# Fitting a two-helix minibinder to a greasy patch with a charged rim

How does a small protein cover exposed hydrophobic side chains while also satisfying the charges around them? That is the problem posed by this site on a coenzyme Q-binding protein COQ10 START domain-containing protein from Sulfolobaceae. Methionines, aromatic rings and a proline lie beside a rim rich in lysine and arginine.

Target sequence: MARFQVDYELKCDRNEVLNKLKDIRSIPTYWKGTRELQVISDDGKVAYAKVRFAFPASGKVRITRLDDGIRMDYLEGPFTGYQETLVGTEKIVSTWDVKFNWMFKMMEKKNVEHFKEGTKHALMRLQGIEVQP

Starting binder, 66 residues: QNASAEDEENDEYRDELYADYKKIRAEFLARARRDRSPAFIKAFRRFQRKFRKFEREYFAEKARRQ

Predicted complex (target, then binder):
């Protein structure tokens, strides 16, 4: 079980960030660890999608639009659990609570470090902030 | 350009994972020469199935990134 949070200061209009988060097809443009997101169904509140990750694996997700953010439930793939990104008045917070499957659990510490960095970059890109290498 | 650099970092991460799994596979293969216990055979077969799936997806992703 890997649980962590990443936050970043809110630097632009809160509603603009919320609108981009809820435009779920845009996720691969800023969340670079997700290379492809293929929406299967979307009723406006809850969407189901197939995802292809940057490390060589695919999965299935359920994305729920919340008043103040989004929740992604990872239903199938190299890990299961959720991430939840909430936009407050002063910061954006992404909370992760995931379990790596047996094969990927062997590299859990390395994976968690990579996910933290990728998440920080995603929160910056959401706001149009340049990510330095 | 920043997105391209992060894409390359993700490619390197992918390649490092594959290298690490190949080392683990080599350790299983070496032990298989001397360990015939049912518990080991079961773990080795499970690893082989998951490693073959990872390897197929690895080369598919490399091809997409060309």

The binder's first helix runs from target His121 and Lys32 toward Met107. Its second returns past target Trp102 and Pro56 to Arg35 and Arg52. All structures and outcomes here are computed, so the verdicts reflect predicted interfaces rather than measured affinities. Each variant is built on the best design so far and compared with it.

## 1. Asn2Gln/Lys50Met

With Asn2Gln/Lys50Met, predicted binding is essentially unchanged. The longer glutamine reaches target Glu130 and Val131, while methionine lies against target Trp102 and Met103 just as lysine did. The extra contact brings no evident benefit, and the starting design stays.

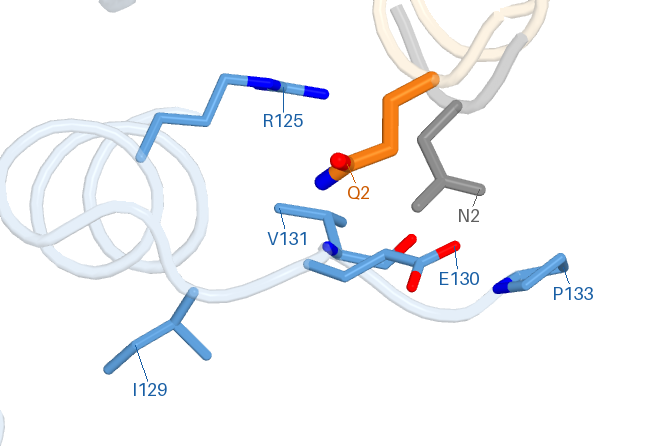
Asn2Gln near target Arg125, Glu130 and Val131, with the old side chain gray, the new one orange and target residues blue. In every panel, a dashed line is a polar contact in that particular model; a bond that most other predictions lack is treated as absent in the text.

## 2. Asp20Glu/Glu57Arg

Asp20Glu/Glu57Arg is predicted to be harmless, but no improvement, and is not kept. Binder position 20 loses its salt bridge to target Lys110, and position 57 its hydrogen bond to the target's Ala57 backbone. Both retain their packing, suggesting that neither polar link is essential.

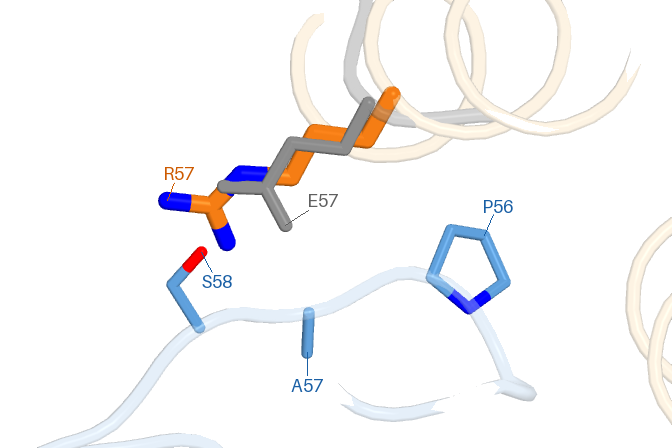
Glu57Arg beside target Pro56, Ala57 and Ser58.

## 3. Glu8Ser/Arg65Gln

Glu8Ser/Arg65Gln leaves the modelled interaction about the same. Binder position 8 has no lasting contact in either form. Glutamine at 65 removes a positive charge near target Arg35 but also most of the packing there, effects that may cancel. Neither substitution is retained.

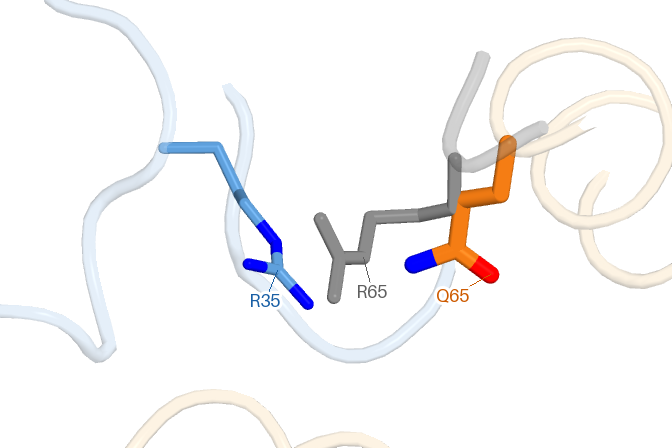
Arg65Gln next to target Arg35.

## 4. Asn2Leu/Asp20Ile

The Asn2Leu/Asp20Ile variant is a far poorer predicted binder. It cannot be placed reliably on the target, so its contacts are unknown. Binder Asn2 only grazed the surface, whereas Asp20 paired with target Lys110. Losing that acid is a plausible cause, though the leucine may contribute.

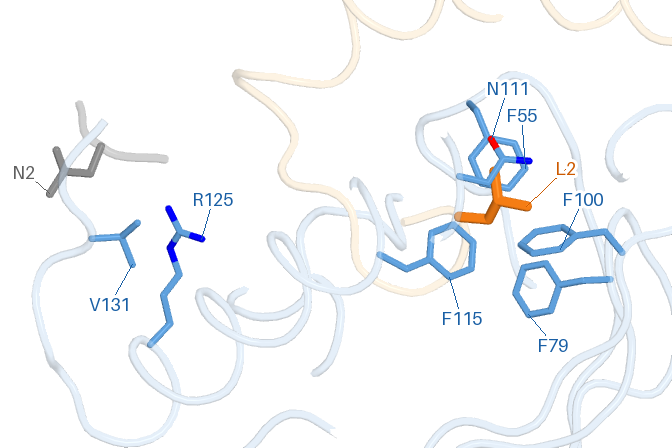
Asn2Leu, with the variant laid onto the earlier design's pose and target residues including Arg125 and Val131.

## 5. Glu9Met/Phe51Leu

Predicted binding holds steady with Glu9Met/Phe51Leu. Methionine removes a negative charge near target Glu117 and settles against that residue, His114 and His121. Meanwhile, leucine nearly loses the phenylalanine's contact with target Met103. A gain may be offsetting a loss, and the starting design remains.

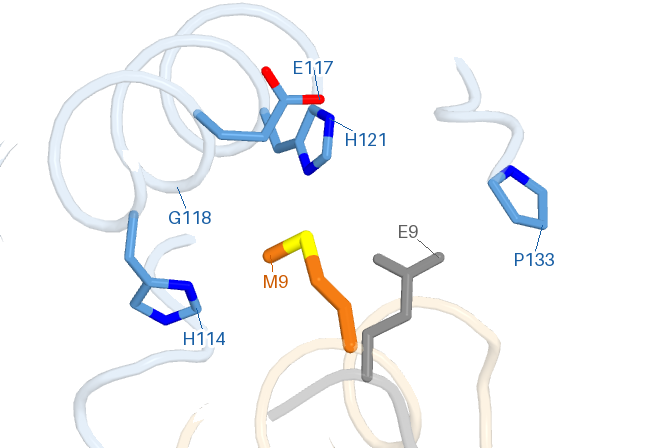
Glu9Met among target His114, Glu117 and His121.

## 6. Glu6Tyr/Asp20Asn

Glu6Tyr/Asp20Asn sharply reduces predicted binding, leaving no trustworthy pose. Binder Glu6 had formed a hydrogen bond to target His121 and a salt bridge to Arg125, while binder Asp20 paired with target Lys110. Removing both acids probably suits this basic rim badly, although their effects cannot be separated.

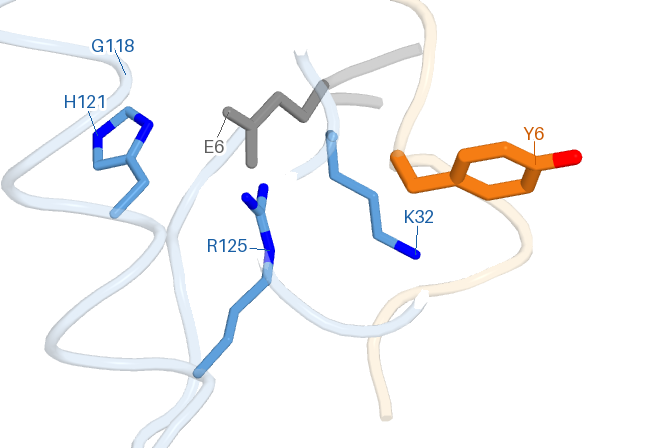
Glu6Tyr near target Lys32, His121 and Arg125.

## 7. Ile24Val/Glu61Asp

With Ile24Val/Glu61Asp, the modelled interaction gets stronger. Valine preserves the contact with target Met106. Aspartate keeps the salt bridges to target Arg35 and Arg52 and now also nestles against Arg35 and Pro56.

Elsewhere, binder Tyr13 gains hydrogen bonds to the target backbone and binder Glu57 gains one to target Ser58, although binder Asp7 and Tyr58 lose contacts. The shorter side chains may let the helices seat better. Both substitutions are carried forward.

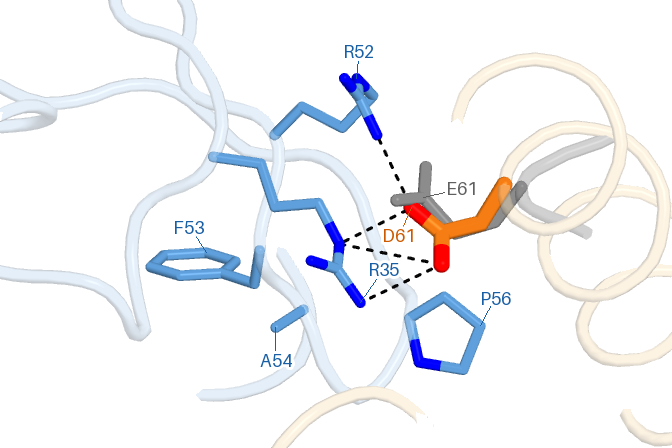
Glu61Asp beside target Arg35, Arg52 and Pro56.

## 8. Tyr13Glu/Asp61His

Tyr13Glu/Asp61His is predicted to be very harmful, and no dependable complex emerges. The tyrosine ring had rested against target Phe55, Lys110 and His114, a surface that glutamate is poorly suited to cover. Histidine, in turn, removes the negative charge that engaged target Arg35 and Arg52. Either loss could be responsible.

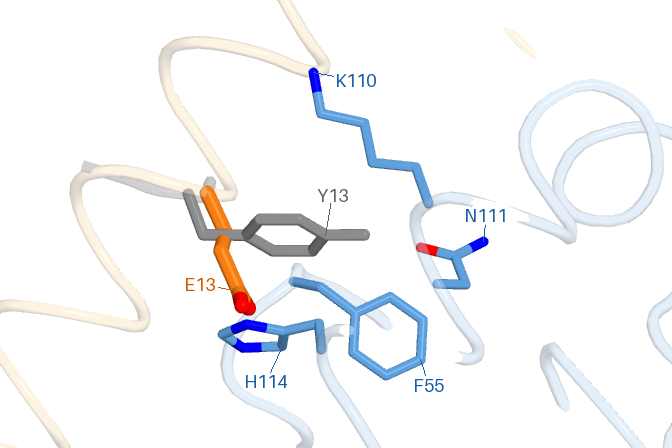
Tyr13Glu, with the variant laid onto the earlier design's pose, among target Phe55, Lys110, Asn111 and His114.

## 9. Glu9Arg/Asn10Glu

Glu9Arg/Asn10Glu gives a better predicted binder. Arginine turns a close approach of like charges into a salt bridge with target Glu117. Glutamate at 10 gives up a hydrogen bond to the target's Lys32 backbone, but keeps the one to His114 and packs more broadly, across Lys32, Gly33, Ala54 and His114.

Better charge matching and fuller packing may both contribute. This becomes the best design so far.

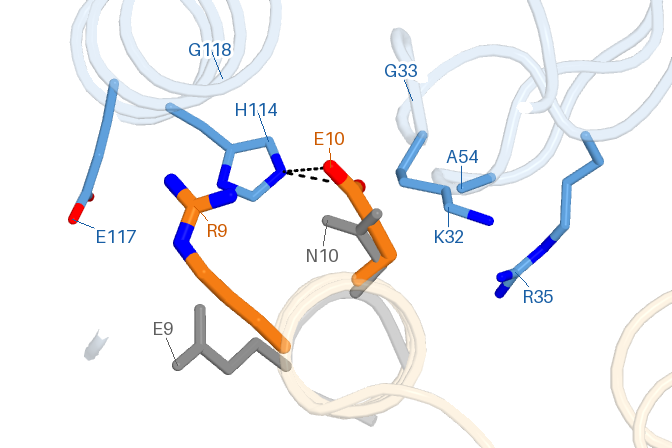
Glu9Arg and Asn10Glu with target Lys32, Gly33, Ala54, His114 and Glu117.

## 10. Phe47Leu/Phe51Leu

Phe47Leu/Phe51Leu makes the modelled interaction much weaker. Binder Phe47 had covered target Trp102, Met103 and Met106, with binder Phe51 also touching that Met103. Neither leucine maintains contact with the target. Hydrophobicity alone appears insufficient here, probably because leucine lacks the reach and broad face of a ring.

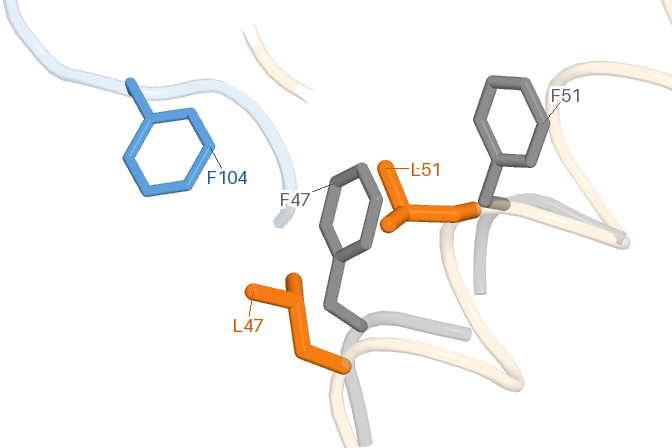
Phe47Leu and Phe51Leu with target Phe104, the old binder laid onto the new pose.

## 11. Glu6Arg/Phe54Met

Predicted binding is reduced by Glu6Arg/Phe54Met. Arginine loses the glutamate's links to target His121 and Arg125 and ends up near another positive charge, target Arg35. Methionine still touches target Pro56 but trades Phe104 for Met103. Contacts also shift along the first helix, suggesting that the pair disturbs how the binder sits.

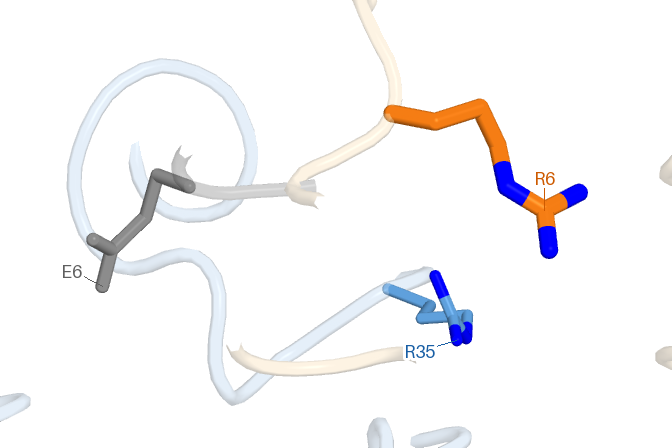
Glu6Arg with target Arg35, the old binder laid onto the new pose.

## 12. Tyr21Trp/Arg65Gln

Tyr21Trp/Arg65Gln yields a much poorer predicted binder. Tryptophan still lies against target Met103 and Met107, but exchanges Met106 for Phe104 and loses the tyrosine's hydrogen bond to the Met103 backbone. Since Arg65Gln was tolerated in variant 3, the bulkier ring with no hydroxyl is the likelier cause.

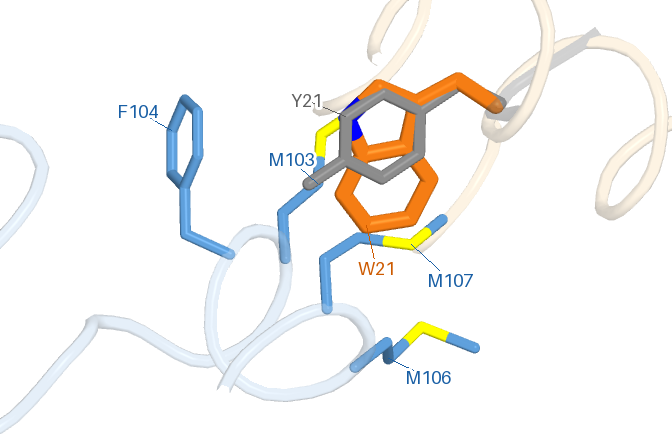
Tyr21Trp among target Met103, Phe104, Met106 and Met107.

## 13. Glu10Asp/Val24Ala

With Glu10Asp/Val24Ala, predicted binding falls steeply and the binder's placement becomes uncertain. Binder Val24 was by now only brushing the target, while Glu10 was hydrogen-bonded to target His114 and packed against the neighbouring loops. Aspartate may be too short to reproduce that fit, though an effect of alanine cannot be excluded.

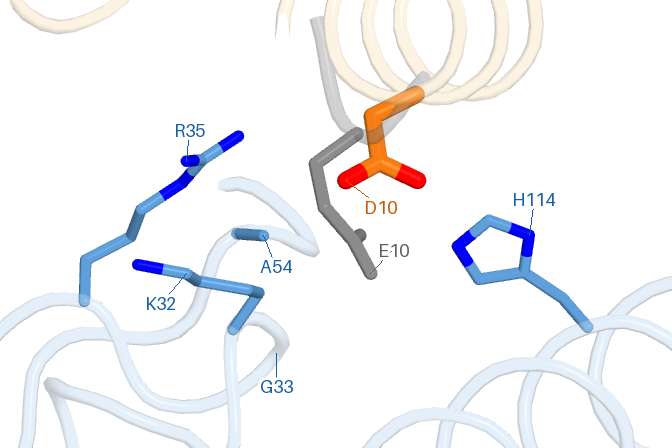
Glu10Asp near target Lys32, Gly33, Ala54 and His114.

## 14. Tyr13Phe/Lys50Glu

Tyr13Phe/Lys50Glu is predicted to be helpful. Phenylalanine gives up the tyrosine's hydrogen bonds yet fits against target Phe55, Lys110, Asn111 and His114, so the ring seems to matter more than the hydroxyl. Glutamate touches target Trp102 and Met103, as lysine did.

These contacts do not explain the gain or show which substitution supplies it. Both join the best design so far.

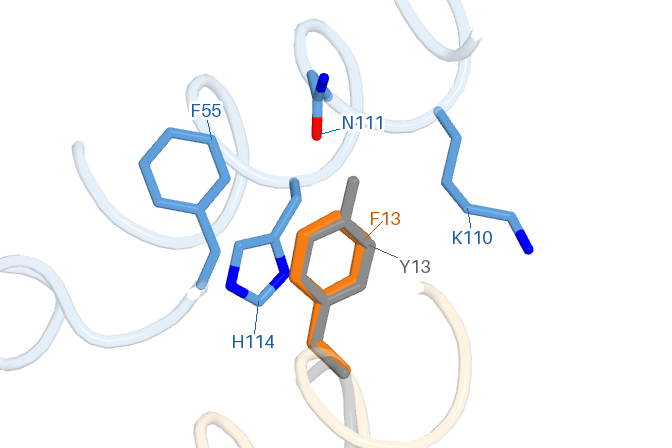
Tyr13Phe among target Phe55, Lys110, Asn111 and His114.

## 15. Asp11Asn/Arg46Gln

After Asp11Asn/Arg46Gln, the modelled interaction gets weaker. The salt bridge from binder position 11 to target Arg35 becomes a hydrogen bond. Glutamine at 46 still meets target Trp102, but lacks the positive charge that can favor arginine against an aromatic ring. This pair alone cannot tell us which matters.

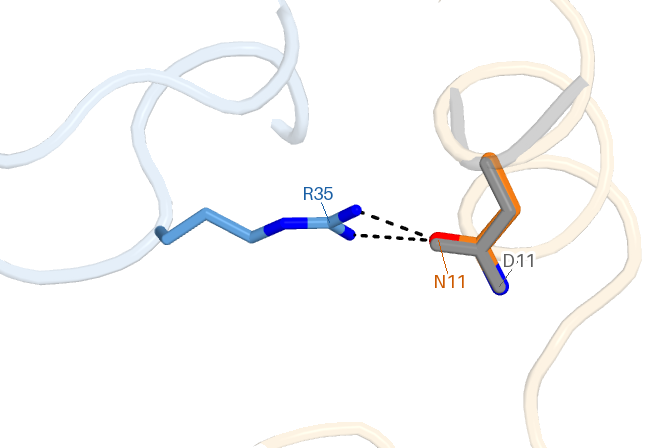
Asp11Asn beside target Arg35.

## 16. Val24Leu/Arg46Gln

Val24Leu/Arg46Gln is predicted to be harmful. Leucine makes firmer contact with target Met106 than valine did, and glutamine again stays against target Trp102, so the contacts reveal no obvious loss. Arg46Gln is shared with the previous variant, which casts suspicion on it without isolating its effect.

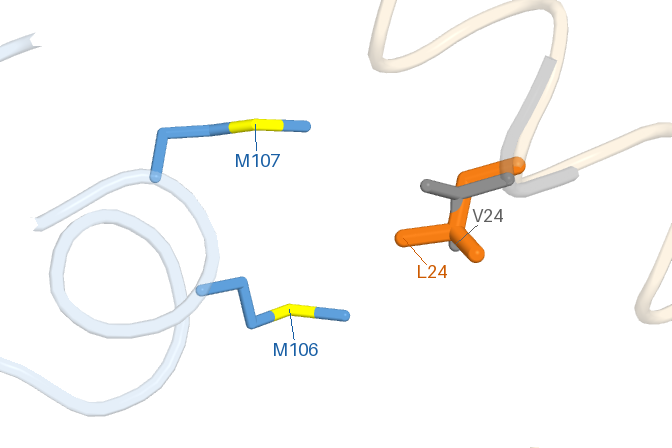
Val24Leu near target Met106 and Met107.

## 17. Asp11Asn/Glu16Ser

Asp11Asn/Glu16Ser leaves predicted binding about level and is not adopted. Asparagine again hydrogen-bonds to target Arg35, while serine forms hydrogen bonds with target Lys110, which the glutamate hardly touched. Unless serine is compensating, the binder's Asp11 charge is dispensable, pointing further toward Arg46Gln as the problem in variant 15.

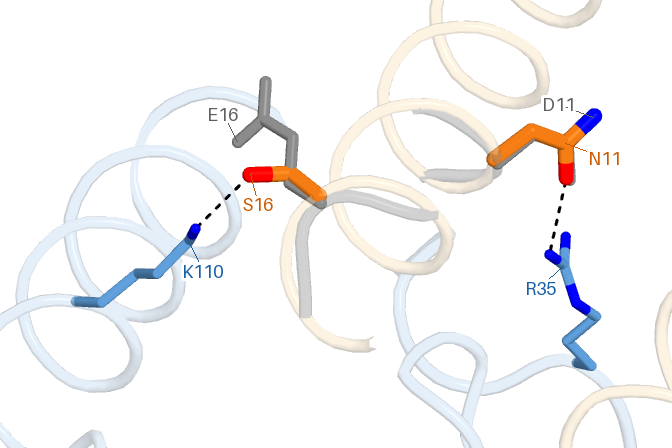
Glu16Ser and Asp11Asn with target Lys110 and Arg35.

## 18. Ala43Phe/Phe54Gln

The Ala43Phe/Phe54Gln variant is a poorer predicted binder. The new ring at 43 reaches target Trp102, and glutamine hydrogen-bonds to the target's Pro56 backbone while still touching Phe104. However, the ring that covered that proline is gone, and binder Phe51 loses its packing against target Met103. The added contacts may not repay these hydrophobic losses.

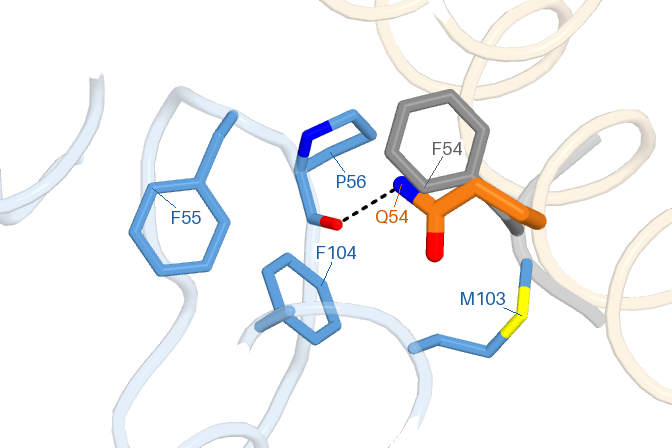
Phe54Gln among target Phe55, Pro56, Met103 and Phe104.

## 19. Phe13Leu/Arg46Glu

Phe13Leu/Arg46Glu greatly reduces predicted binding. Of the phenylalanine's target partners, leucine retains only His114, and nearby binder Glu10 loses some packing too. Glutamate at 46 scarcely reaches target Trp102. Both helices give up contacts, so both substitutions probably contribute.

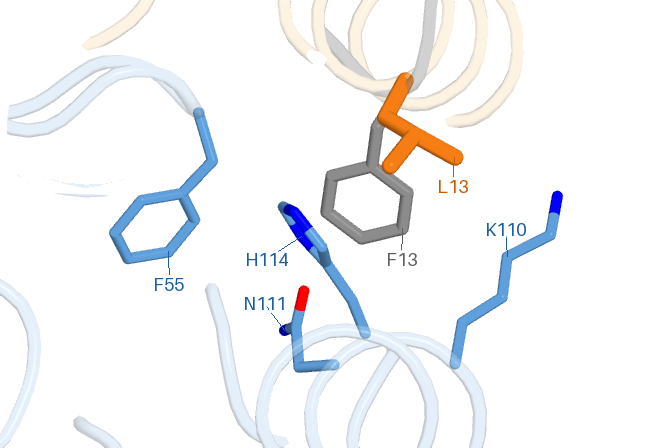
Phe13Leu with target Phe55, Lys110, Asn111 and His114.

## What this target wants from a binder

The best design overall is variant 14, which carries Glu9Arg/Asn10Glu/Tyr13Phe/Ile24Val/Lys50Glu/Glu61Asp. It is a far better predicted binder than the starting design, with a confidently modelled interface.

Final sequence: QNASAEDEREDEFRDELYADYKKVRAEFLARARRDRSPAFIKAFRRFQREFRKFEREYFADKARRQ

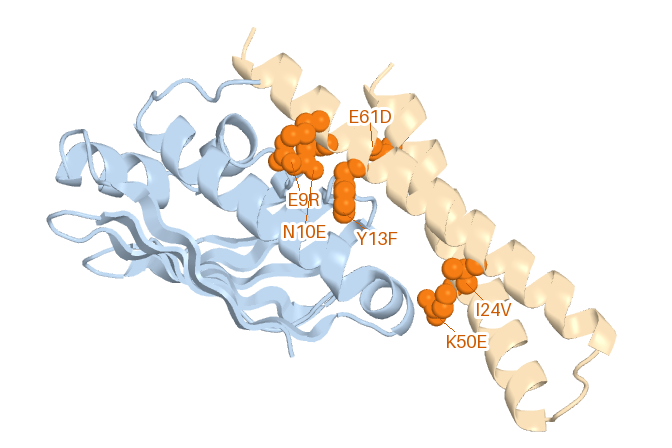
The final complex, with the target pale blue, the binder pale orange and side chains that differ from the start as orange spheres.

The predictions favor an aromatic core, although paired substitutions make each residue's role an inference. Binder Phe13 fits between target Phe55 and His114, and binder Tyr21 combines methionine packing with a hydrogen bond to the target backbone. On the second helix, binder Phe47 and Phe51 cover the patch around target Met103, while binder Phe54 covers target Pro56 and Phe104. Arginine appears preferable at binder position 46, beside target Trp102.

Around that core, the predictions favor complementary side chains of suitable length. These are binder Glu6 for target Arg125, binder Arg9 for target Glu117, binder Glu10 for target His114, an acid at binder position 20 near target Lys110, and binder Asp61 for target Arg35 and Arg52. Binder positions 8 and 50 seem more permissive.

The modelled results argue against stripping the acids from binder positions 6, 20 and 61, shortening Glu10 to aspartate, or enlarging Tyr21 to tryptophan. They also discourage trading the rings at binder positions 13, 47 and 54 for aliphatic or polar side chains.